Reading a minibinder interface on ribosomal protein bS16

An arginine on one of the target's strands stood out at this site, because the starting binder met it with a salt bridge, hydrogen bonds and aromatic rings all at once. The target was small ribosomal subunit protein bS16, a component of the bacterial ribosome, and the binder was a helical minibinder of 94 residues. All structures and binding outcomes here were predictions, with no affinity measurements behind them.

Target sequence: MVTIRLARGGSKKRPFYHLTVTNSRNARDGRFVERVGFFNPIAAGAEVKLSVNQERVTYWLSQGAQPSERVAQLLKEAAKAAA

Starting binder sequence: MSEEEKIKLYLEESEKFFKEALRKLEKASSLEEIKVIVEEMVSFLKERDPHSAKFIEINGNARLAEGDFAAAKDAIRSIILSFIDFYREELRRQ

Here is the predicted structure of the unmutated complex.
Amino acid sequence: MVTIRLARGGSKKRPFYHLTVTNSRNARDGRFVERVGFFNPIAAGAEVKLSVNQERVTYWLSQGAQPSERVAQLLKEAAKAAA
Amino acid sequence: MSEEEKIKLYLEESEKFFKEALRKLEKASSLEEIKVIVEEMVSFLKERDPHSAKFIEINGNARLAEGDFAAAKDAIRSIILSFIDFYREELRRQ
């Protein structure tokens, strides 16, 4: 099963997420395949809040990848900003 | 080399690089030193992960342009820690 999920990192005060494609038999314990974006919920000024590699996301979705609920929301937001 | 071995090597090399970047950042005493660290991260990622390289370049330069050393150091530390945590976690899953 291929999934697209958020991997949280950063500091406690400055959380920072990677959008990752993983491949496993279950969604919670997938092995890393590819990083396809970033989400910085506290981005300010000229910082980029949401960055998505649309070509790679489109490819993985076409292969049946299942985005998590939060990733699906972020992908919709990225698509609106690109319009 | 198998795709699994290539991914593991990529993750290991990247974790090592970002751990060293953190050491340099903690010793940094000027915005110029932080800028050099950002440039090193961009250069490291450019061939391996150009989308991430561009992201770090834009966000790092945005923070450096604000001119506040403490704030820039704090923001760049968060980015570096995020990458270290990412590589460590993905290696654990291998």

That arginine was Arg35. The binder's first helix lay against target Phe32, its third ran past target Phe38 and the loop carrying Glu47, and its fourth covered the strand surface around target His18. Each mutant was made from the running best, initially the starting design, and compared with it.

Glutamine in place of Ser78, on the binder's fourth helix, gave a better predicted binder. The serine had touched target Arg14 and hydrogen-bonded to its backbone, whereas glutamine rested against the arginine without that bond. Elsewhere, binder Glu4 gained a salt bridge to target Arg31. The longer polar side chain may have suited the Arg14 loop, although the contacts offered no clear explanation. Gln78 was carried forward.

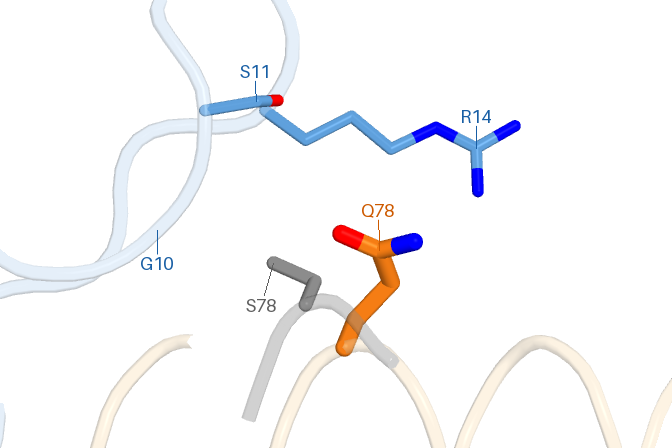
Glutamine in place of Ser78 near target Gly10, Ser11 and Arg14, with the old side chain gray, the new one orange and target residues blue. These views use one predicted model apiece and draw its polar contacts as dashes; some don't hold up in repeat predictions, and the text doesn't count them.

With tyrosine in place of Ser82, the design ranked far lower. The serine, one turn further along the same helix, had nestled against target Gly9 and Phe16 and hydrogen-bonded to His18. The mutant could not be placed on the target with confidence, so there were no new contacts to interpret. Most likely the helix approached too closely here to leave room for a ring.

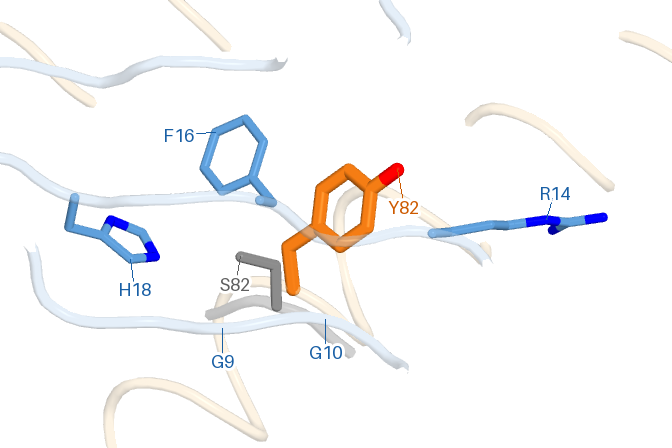
Tyrosine in place of Ser82, with target Gly9, Phe16 and His18.

Tyrosine in place of Glu4, on the first helix, left the ranking about the same. The glutamate's salt bridge to target Arg31 gave way to a contact between the tyrosine and that arginine. Aromatic rings can lie favorably against arginine, so either one interaction compensated for the other or the position contributed little. The running best kept Glu4.

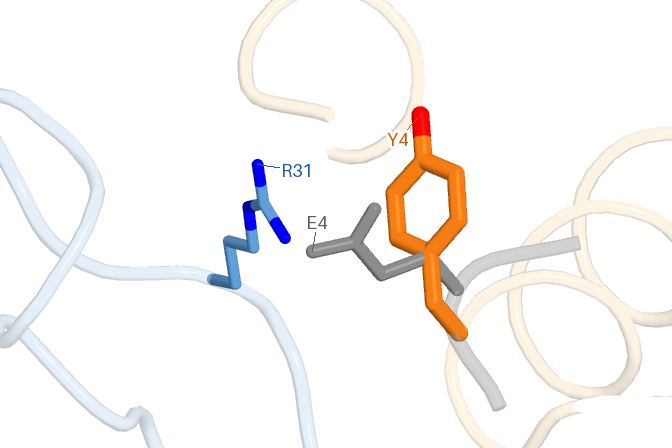
Tyrosine in place of Glu4, beside target Arg31.

The mutant with glutamine in place of Ser52 was expected to be a weaker binder. From the third helix, the serine had touched target Phe38 and hydrogen-bonded to Arg35. Glutamine instead lay along Arg35 and bonded to the backbone of target Gly37. Meanwhile binder Phe83 lost contact with target Phe38, and binder Asn59 no longer leaned on target Val48. The longer side chain apparently found its new partner at the expense of nearby packing.

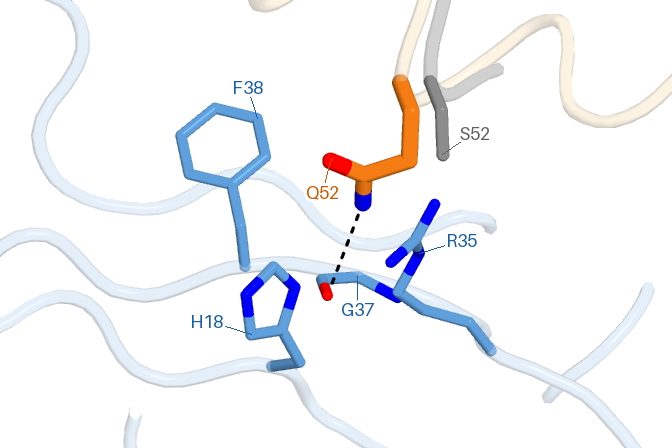
Glutamine in place of Ser52, among target Arg35, Gly37 and Phe38.

Putting tyrosine in place of Ile79, on the fourth helix, made the design rank higher. Isoleucine had made no lasting contact with the target. Tyrosine reached target Phe16 and hydrogen-bonded to Glu47, although binder Asn59 lost its packing against target Val48. A ring tipped with a hydroxyl was a reasonable match for neighboring aromatic and acidic residues, but the gain could also have come from removing isoleucine. Tyr79 joined Gln78 in the running best.

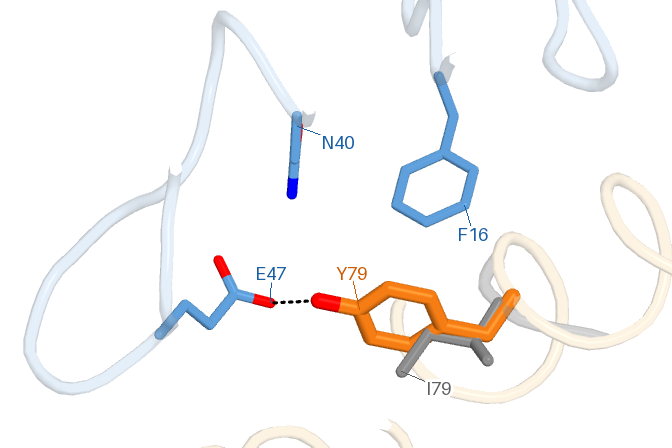
Tyrosine in place of Ile79, with target Phe16, Asn40 and Glu47.

Glutamine in place of Tyr87 produced a poorer predicted binder. The tyrosine had reached from the fourth helix to hydrogen-bond with target Arg35, while glutamine, polar but shorter, found no consistent partner. Hydrogen bonds appeared elsewhere, from binder Tyr10, Gln78 and Asp85 to target Arg35, Arg14 and the Gly10 backbone, respectively. They did not make up the difference, which suggested that the reach or bulk of Tyr87 mattered.

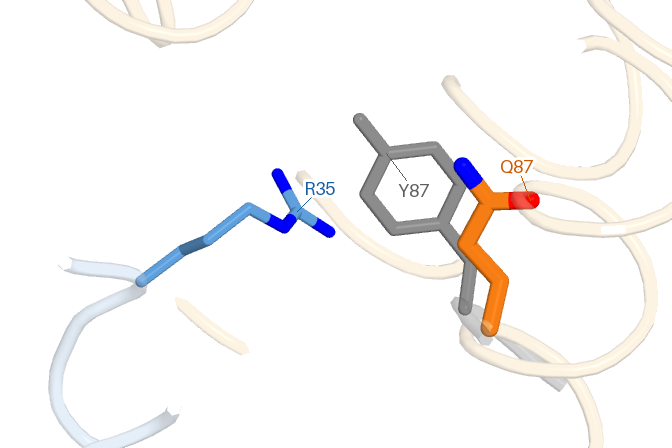
Glutamine in place of Tyr87, near target Arg35.

When alanine stood in place of Ser82, the mutant ranked lower. Alanine still touched target Phe16, and its backbone hydrogen-bonded to target His18, but the side-chain bond to His18 and the contact with target Gly9 were gone. Read alongside the tyrosine mutant, this suggested that small size was only part of the requirement, and that the serine hydroxyl was useful too.

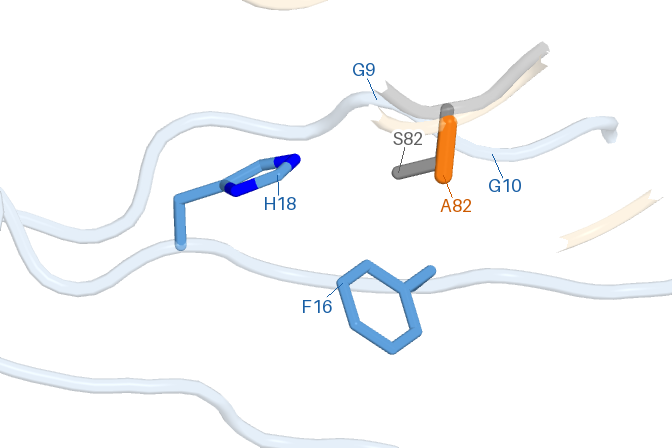
Alanine in place of Ser82, facing target Gly9, Phe16 and His18.

The design carrying tyrosine in place of His51 was expected to be a much weaker binder. Early in the third helix, the histidine had sat against target Phe38, Ser51, Val52 and Asn53, with a hydrogen bond to that serine. Tyrosine kept the bond and most of the packing, and added bonds to the backbone of target Val52 and Asn53. These contacts did not explain so large a drop, and they showed that extra hydrogen bonds in a model need not mean a better design.

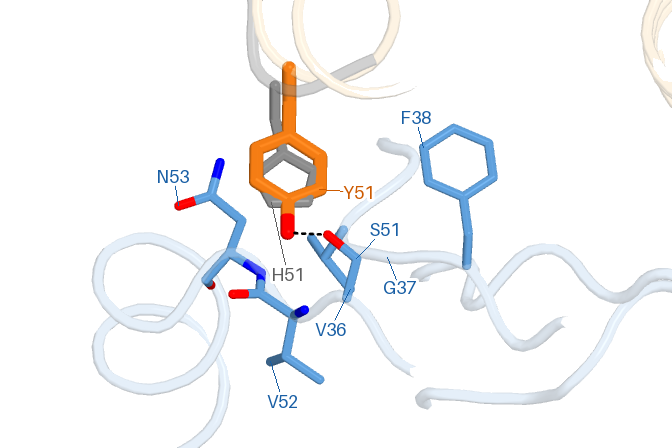
Tyrosine in place of His51, with target Phe38, Ser51, Val52 and Asn53.

Lysine in place of Asn59, also on the third helix, ranked lower. The asparagine had touched target Glu47 and hydrogen-bonded to the backbone of Val48. Despite its complementary charge, lysine held on to neither the glutamate nor anything else, and the binder shifted on the target. Binder Ile7 now met target Arg31, and binder His51 met target Arg56. However, binder Tyr10 and Leu11 left target Phe32, and the salt bridge from binder Asp49 to target Arg35 broke. The short amide may have helped keep the binder in register.

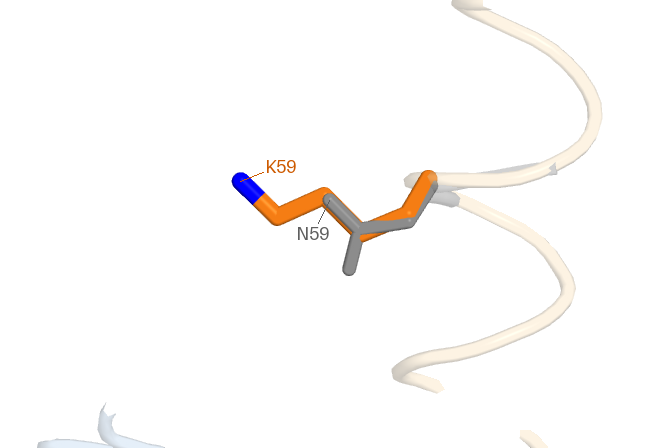
Lysine in place of Asn59, with the old binder laid onto the new pose and no target residue near enough to draw.

With glutamine in place of Tyr10, the design was a far poorer predicted binder. The tyrosine had joined Ile7 and Leu11 of the first helix in covering target Phe32, whereas glutamine did not stay in touch with the target. The salt bridge between binder Arg63 and target Glu47 also disappeared. A flexible amide was probably an inadequate substitute for a broad ring against this hydrophobic residue.

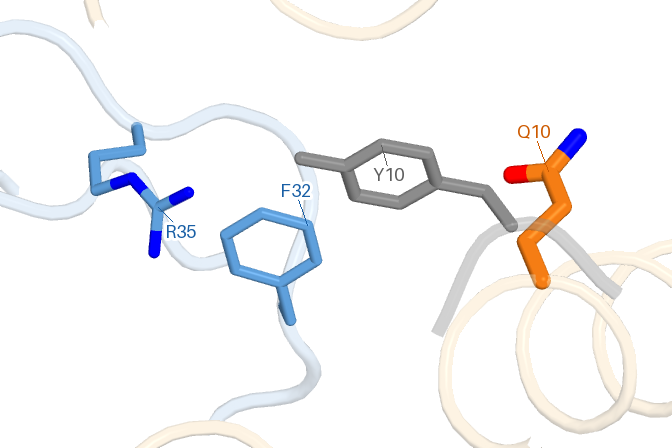
Glutamine in place of Tyr10, near target Phe32 and Arg35.

Methionine in place of Tyr79 ranked about level with the running best. It kept neither the contact with target Phe16 nor the hydrogen bond to Glu47, and binder His51 lost its contact with target Phe38. The tyrosine's interactions therefore seemed dispensable. Perhaps its earlier advantage lay in replacing isoleucine, which, unlike tyrosine and methionine, branches next to the backbone and may have fitted this helix less comfortably. Tyr79 was retained.

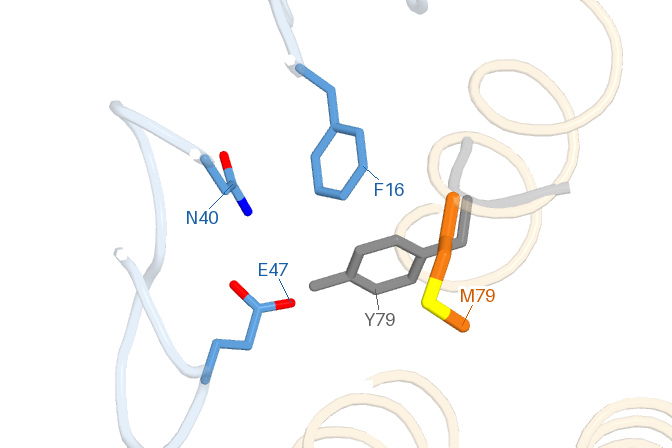
Methionine in place of Tyr79, with target Phe16, Asn40 and Glu47.

Phenylalanine in place of His51 was expected to make a weaker binder. Its ring touched the same target residues as histidine and extended to Val36 and Gly37, but could not hydrogen-bond to target Ser51. Binder Phe55 also lost contact with that serine, as did binder Asn59 with target Glu47. Since tyrosine had kept the hydrogen bond and fared badly too, the compact size of histidine seemed to matter, and bonding alone could not account for the preference.

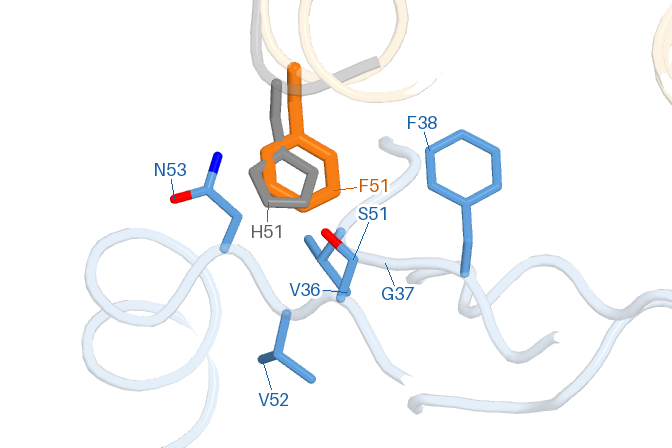
Phenylalanine in place of His51, among target Val36, Gly37, Phe38 and Ser51.

The mutant with tyrosine in place of Phe83 ranked lower. The phenylalanine, on the fourth helix, had fitted among target His18, Arg35 and Phe38. Tyrosine stayed against the histidine and arginine but parted from Phe38, and binder Phe55 drew away from target Ser51. The added hydroxyl gained no hydrogen bond to the target, so it probably brought bulk and a cost of shedding water with nothing in return.

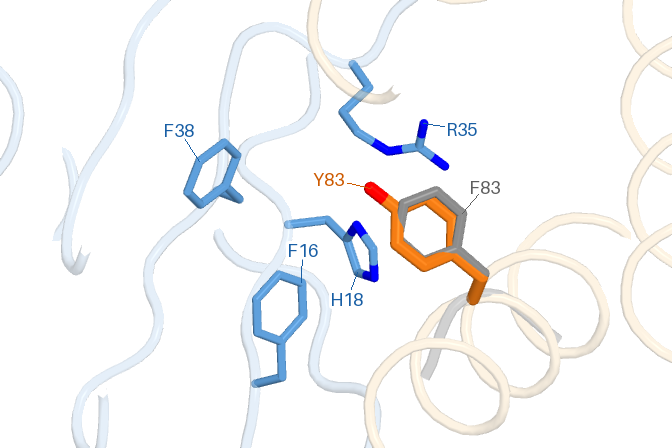
Tyrosine in place of Phe83, with target His18, Arg35 and Phe38.

Glutamine in place of Arg63 made a much poorer predicted binder. The arginine, on the third helix, had lain against target Glu47 and formed a salt bridge with it, while glutamine offered only a hydrogen bond. Binder Gln78 gained a bond to target Ser11, and binder Phe55 lost contact with target Ser51. The size of the drop suggested that this acidic point on the target loop favored a long, positively charged partner.

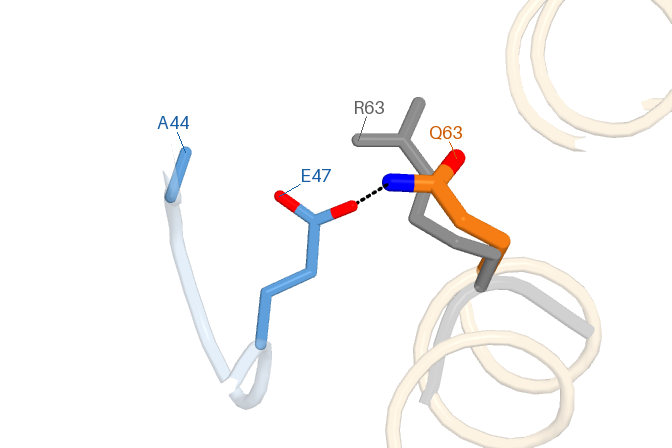
Glutamine in place of Arg63, beside target Ala44 and Glu47.

Placing isoleucine instead of Phe86 on the fourth helix sent the design far lower in the ranking. The ring had spanned target Ala7, His18, Thr20, Phe32 and Arg35, of which isoleucine reached only Ala7 and His18. Binder Tyr87 also lost its hydrogen bond to target Arg35, and renewed packing of binder Asn59 against target Val48 did not compensate. Hydrophobicity alone appeared insufficient where a wide, flat side chain could bridge neighboring strands.

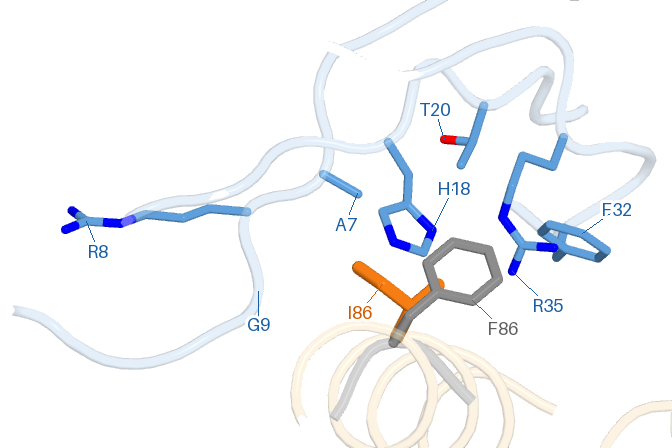
Isoleucine in place of Phe86, over target Ala7, His18, Thr20, Phe32 and Arg35.

With methionine in place of Arg93, near the end of the fourth helix, the design was expected to be a weaker binder. The arginine had sat close to target Arg5, a pairing of like charges that looked unfavorable. Methionine removed that pairing but only grazed target Arg5, Asp29, Gly30 and Arg31. The contacts left the decline unexplained, and the running best kept its arginine.

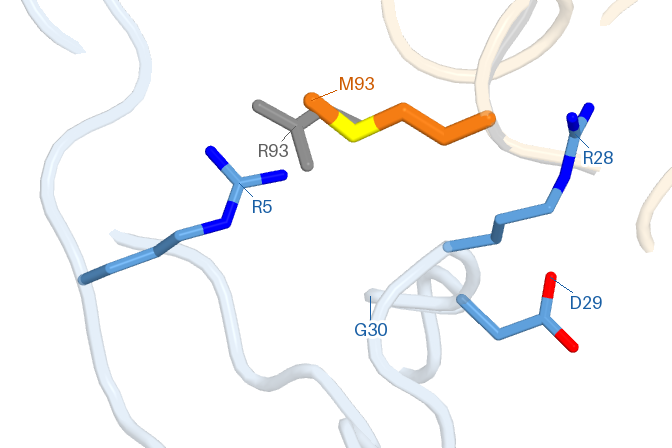
Methionine in place of Arg93, near target Arg5, Asp29 and Gly30.

Tyrosine in place of Ser52 ranked much lower. It gave up the serine's hydrogen bond to target Arg35 and spread across target Phe16, His18, Arg35, Gly37 and Phe38, bonding to His18 and the Gly37 backbone. Binder Tyr10 gained a bond to target Arg35, but binder Phe83 lost both Arg35 and Phe38, and binder Phe55 lost target Ser51. As with glutamine here, a larger residue seemed to compete for space with the binder's own aromatic rings.

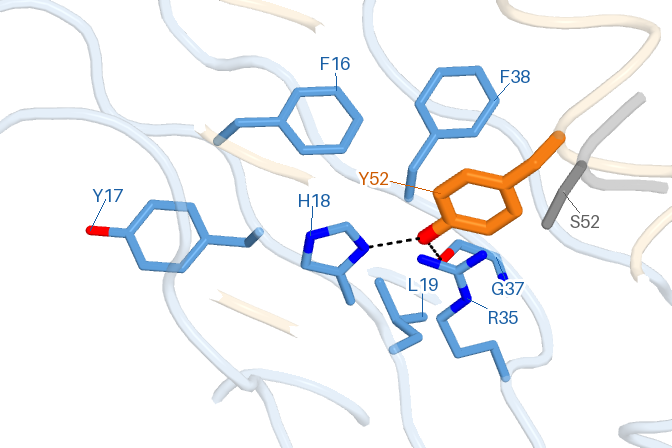
Tyrosine in place of Ser52, among target Phe16, His18, Arg35, Gly37 and Phe38.

The mutant with alanine in place of Ser52 was expected to be a stronger binder. Alanine gave up the hydrogen bond to target Arg35 but stayed against Phe38, with no contacts lost elsewhere. Its methyl group probably suited the tight space beside that ring, and alanine's preference for helices may have helped. This agreed with the trend at the position, where glutamine had done harm and the larger tyrosine more. Ala52 was carried forward.

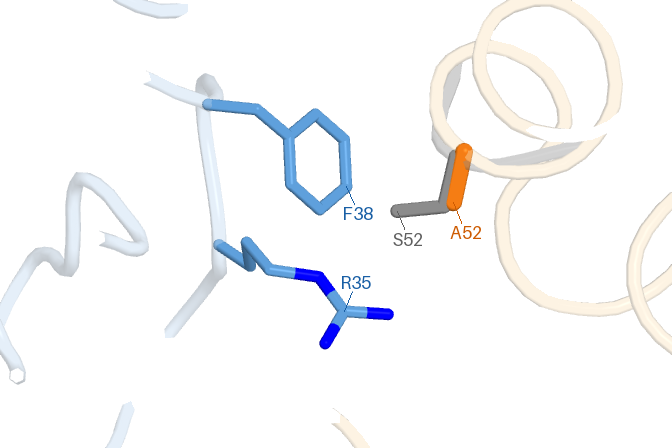
Alanine in place of Ser52, beside target Arg35 and Phe38.

The best design overall combined alanine in place of Ser52, glutamine in place of Ser78 and tyrosine in place of Ile79. It ranked far higher than the starting design, and its interface was predicted with confidence.

Final binder sequence: MSEEEKIKLYLEESEKFFKEALRKLEKASSLEEIKVIVEEMVSFLKERDPHAAKFIEINGNARLAEGDFAAAKDAIRQYILSFIDFYREELRRQ

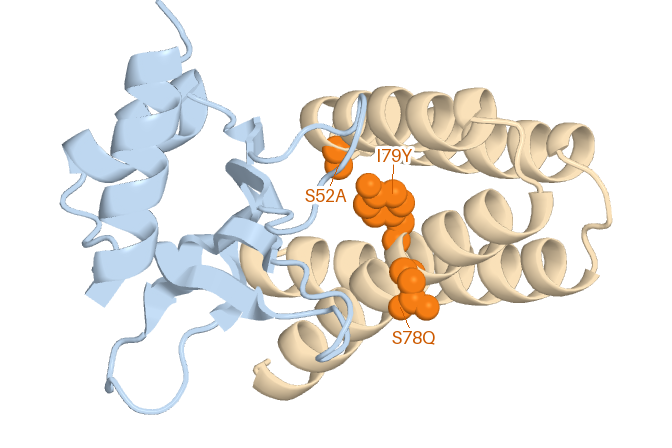
The whole final complex, with the target pale blue, the binder pale orange and the side chains of binder Ala52, Gln78 and Tyr79 as orange spheres.

Taken together, the predictions favored a binder that covered the target's strands with aromatic rings: Phe86 across target His18, Thr20 and Phe32, Phe83 among target His18, Arg35 and Phe38, and Tyr10 against target Phe32. Around these they favored closely matched polar groups, with Tyr87 bonding to target Arg35, a compact His51 at target Ser51, Asn59 at the backbone of target Val48, and a positive Arg63 opposite target Glu47. Small residues did best at the close approaches, alanine at binder position 52 and serine at 82.

Elsewhere on the binder, the predictions preferred glutamine to serine at 78 and arginine to methionine at 93, and accepted either tyrosine or methionine at 79 and either glutamate or tyrosine at 4. They argued against bulk at 52 or 82, larger rings at 51, a hydroxyl on Phe83, lysine at 59, a neutral amide at 63, and giving up the rings at 10, 86 or 87.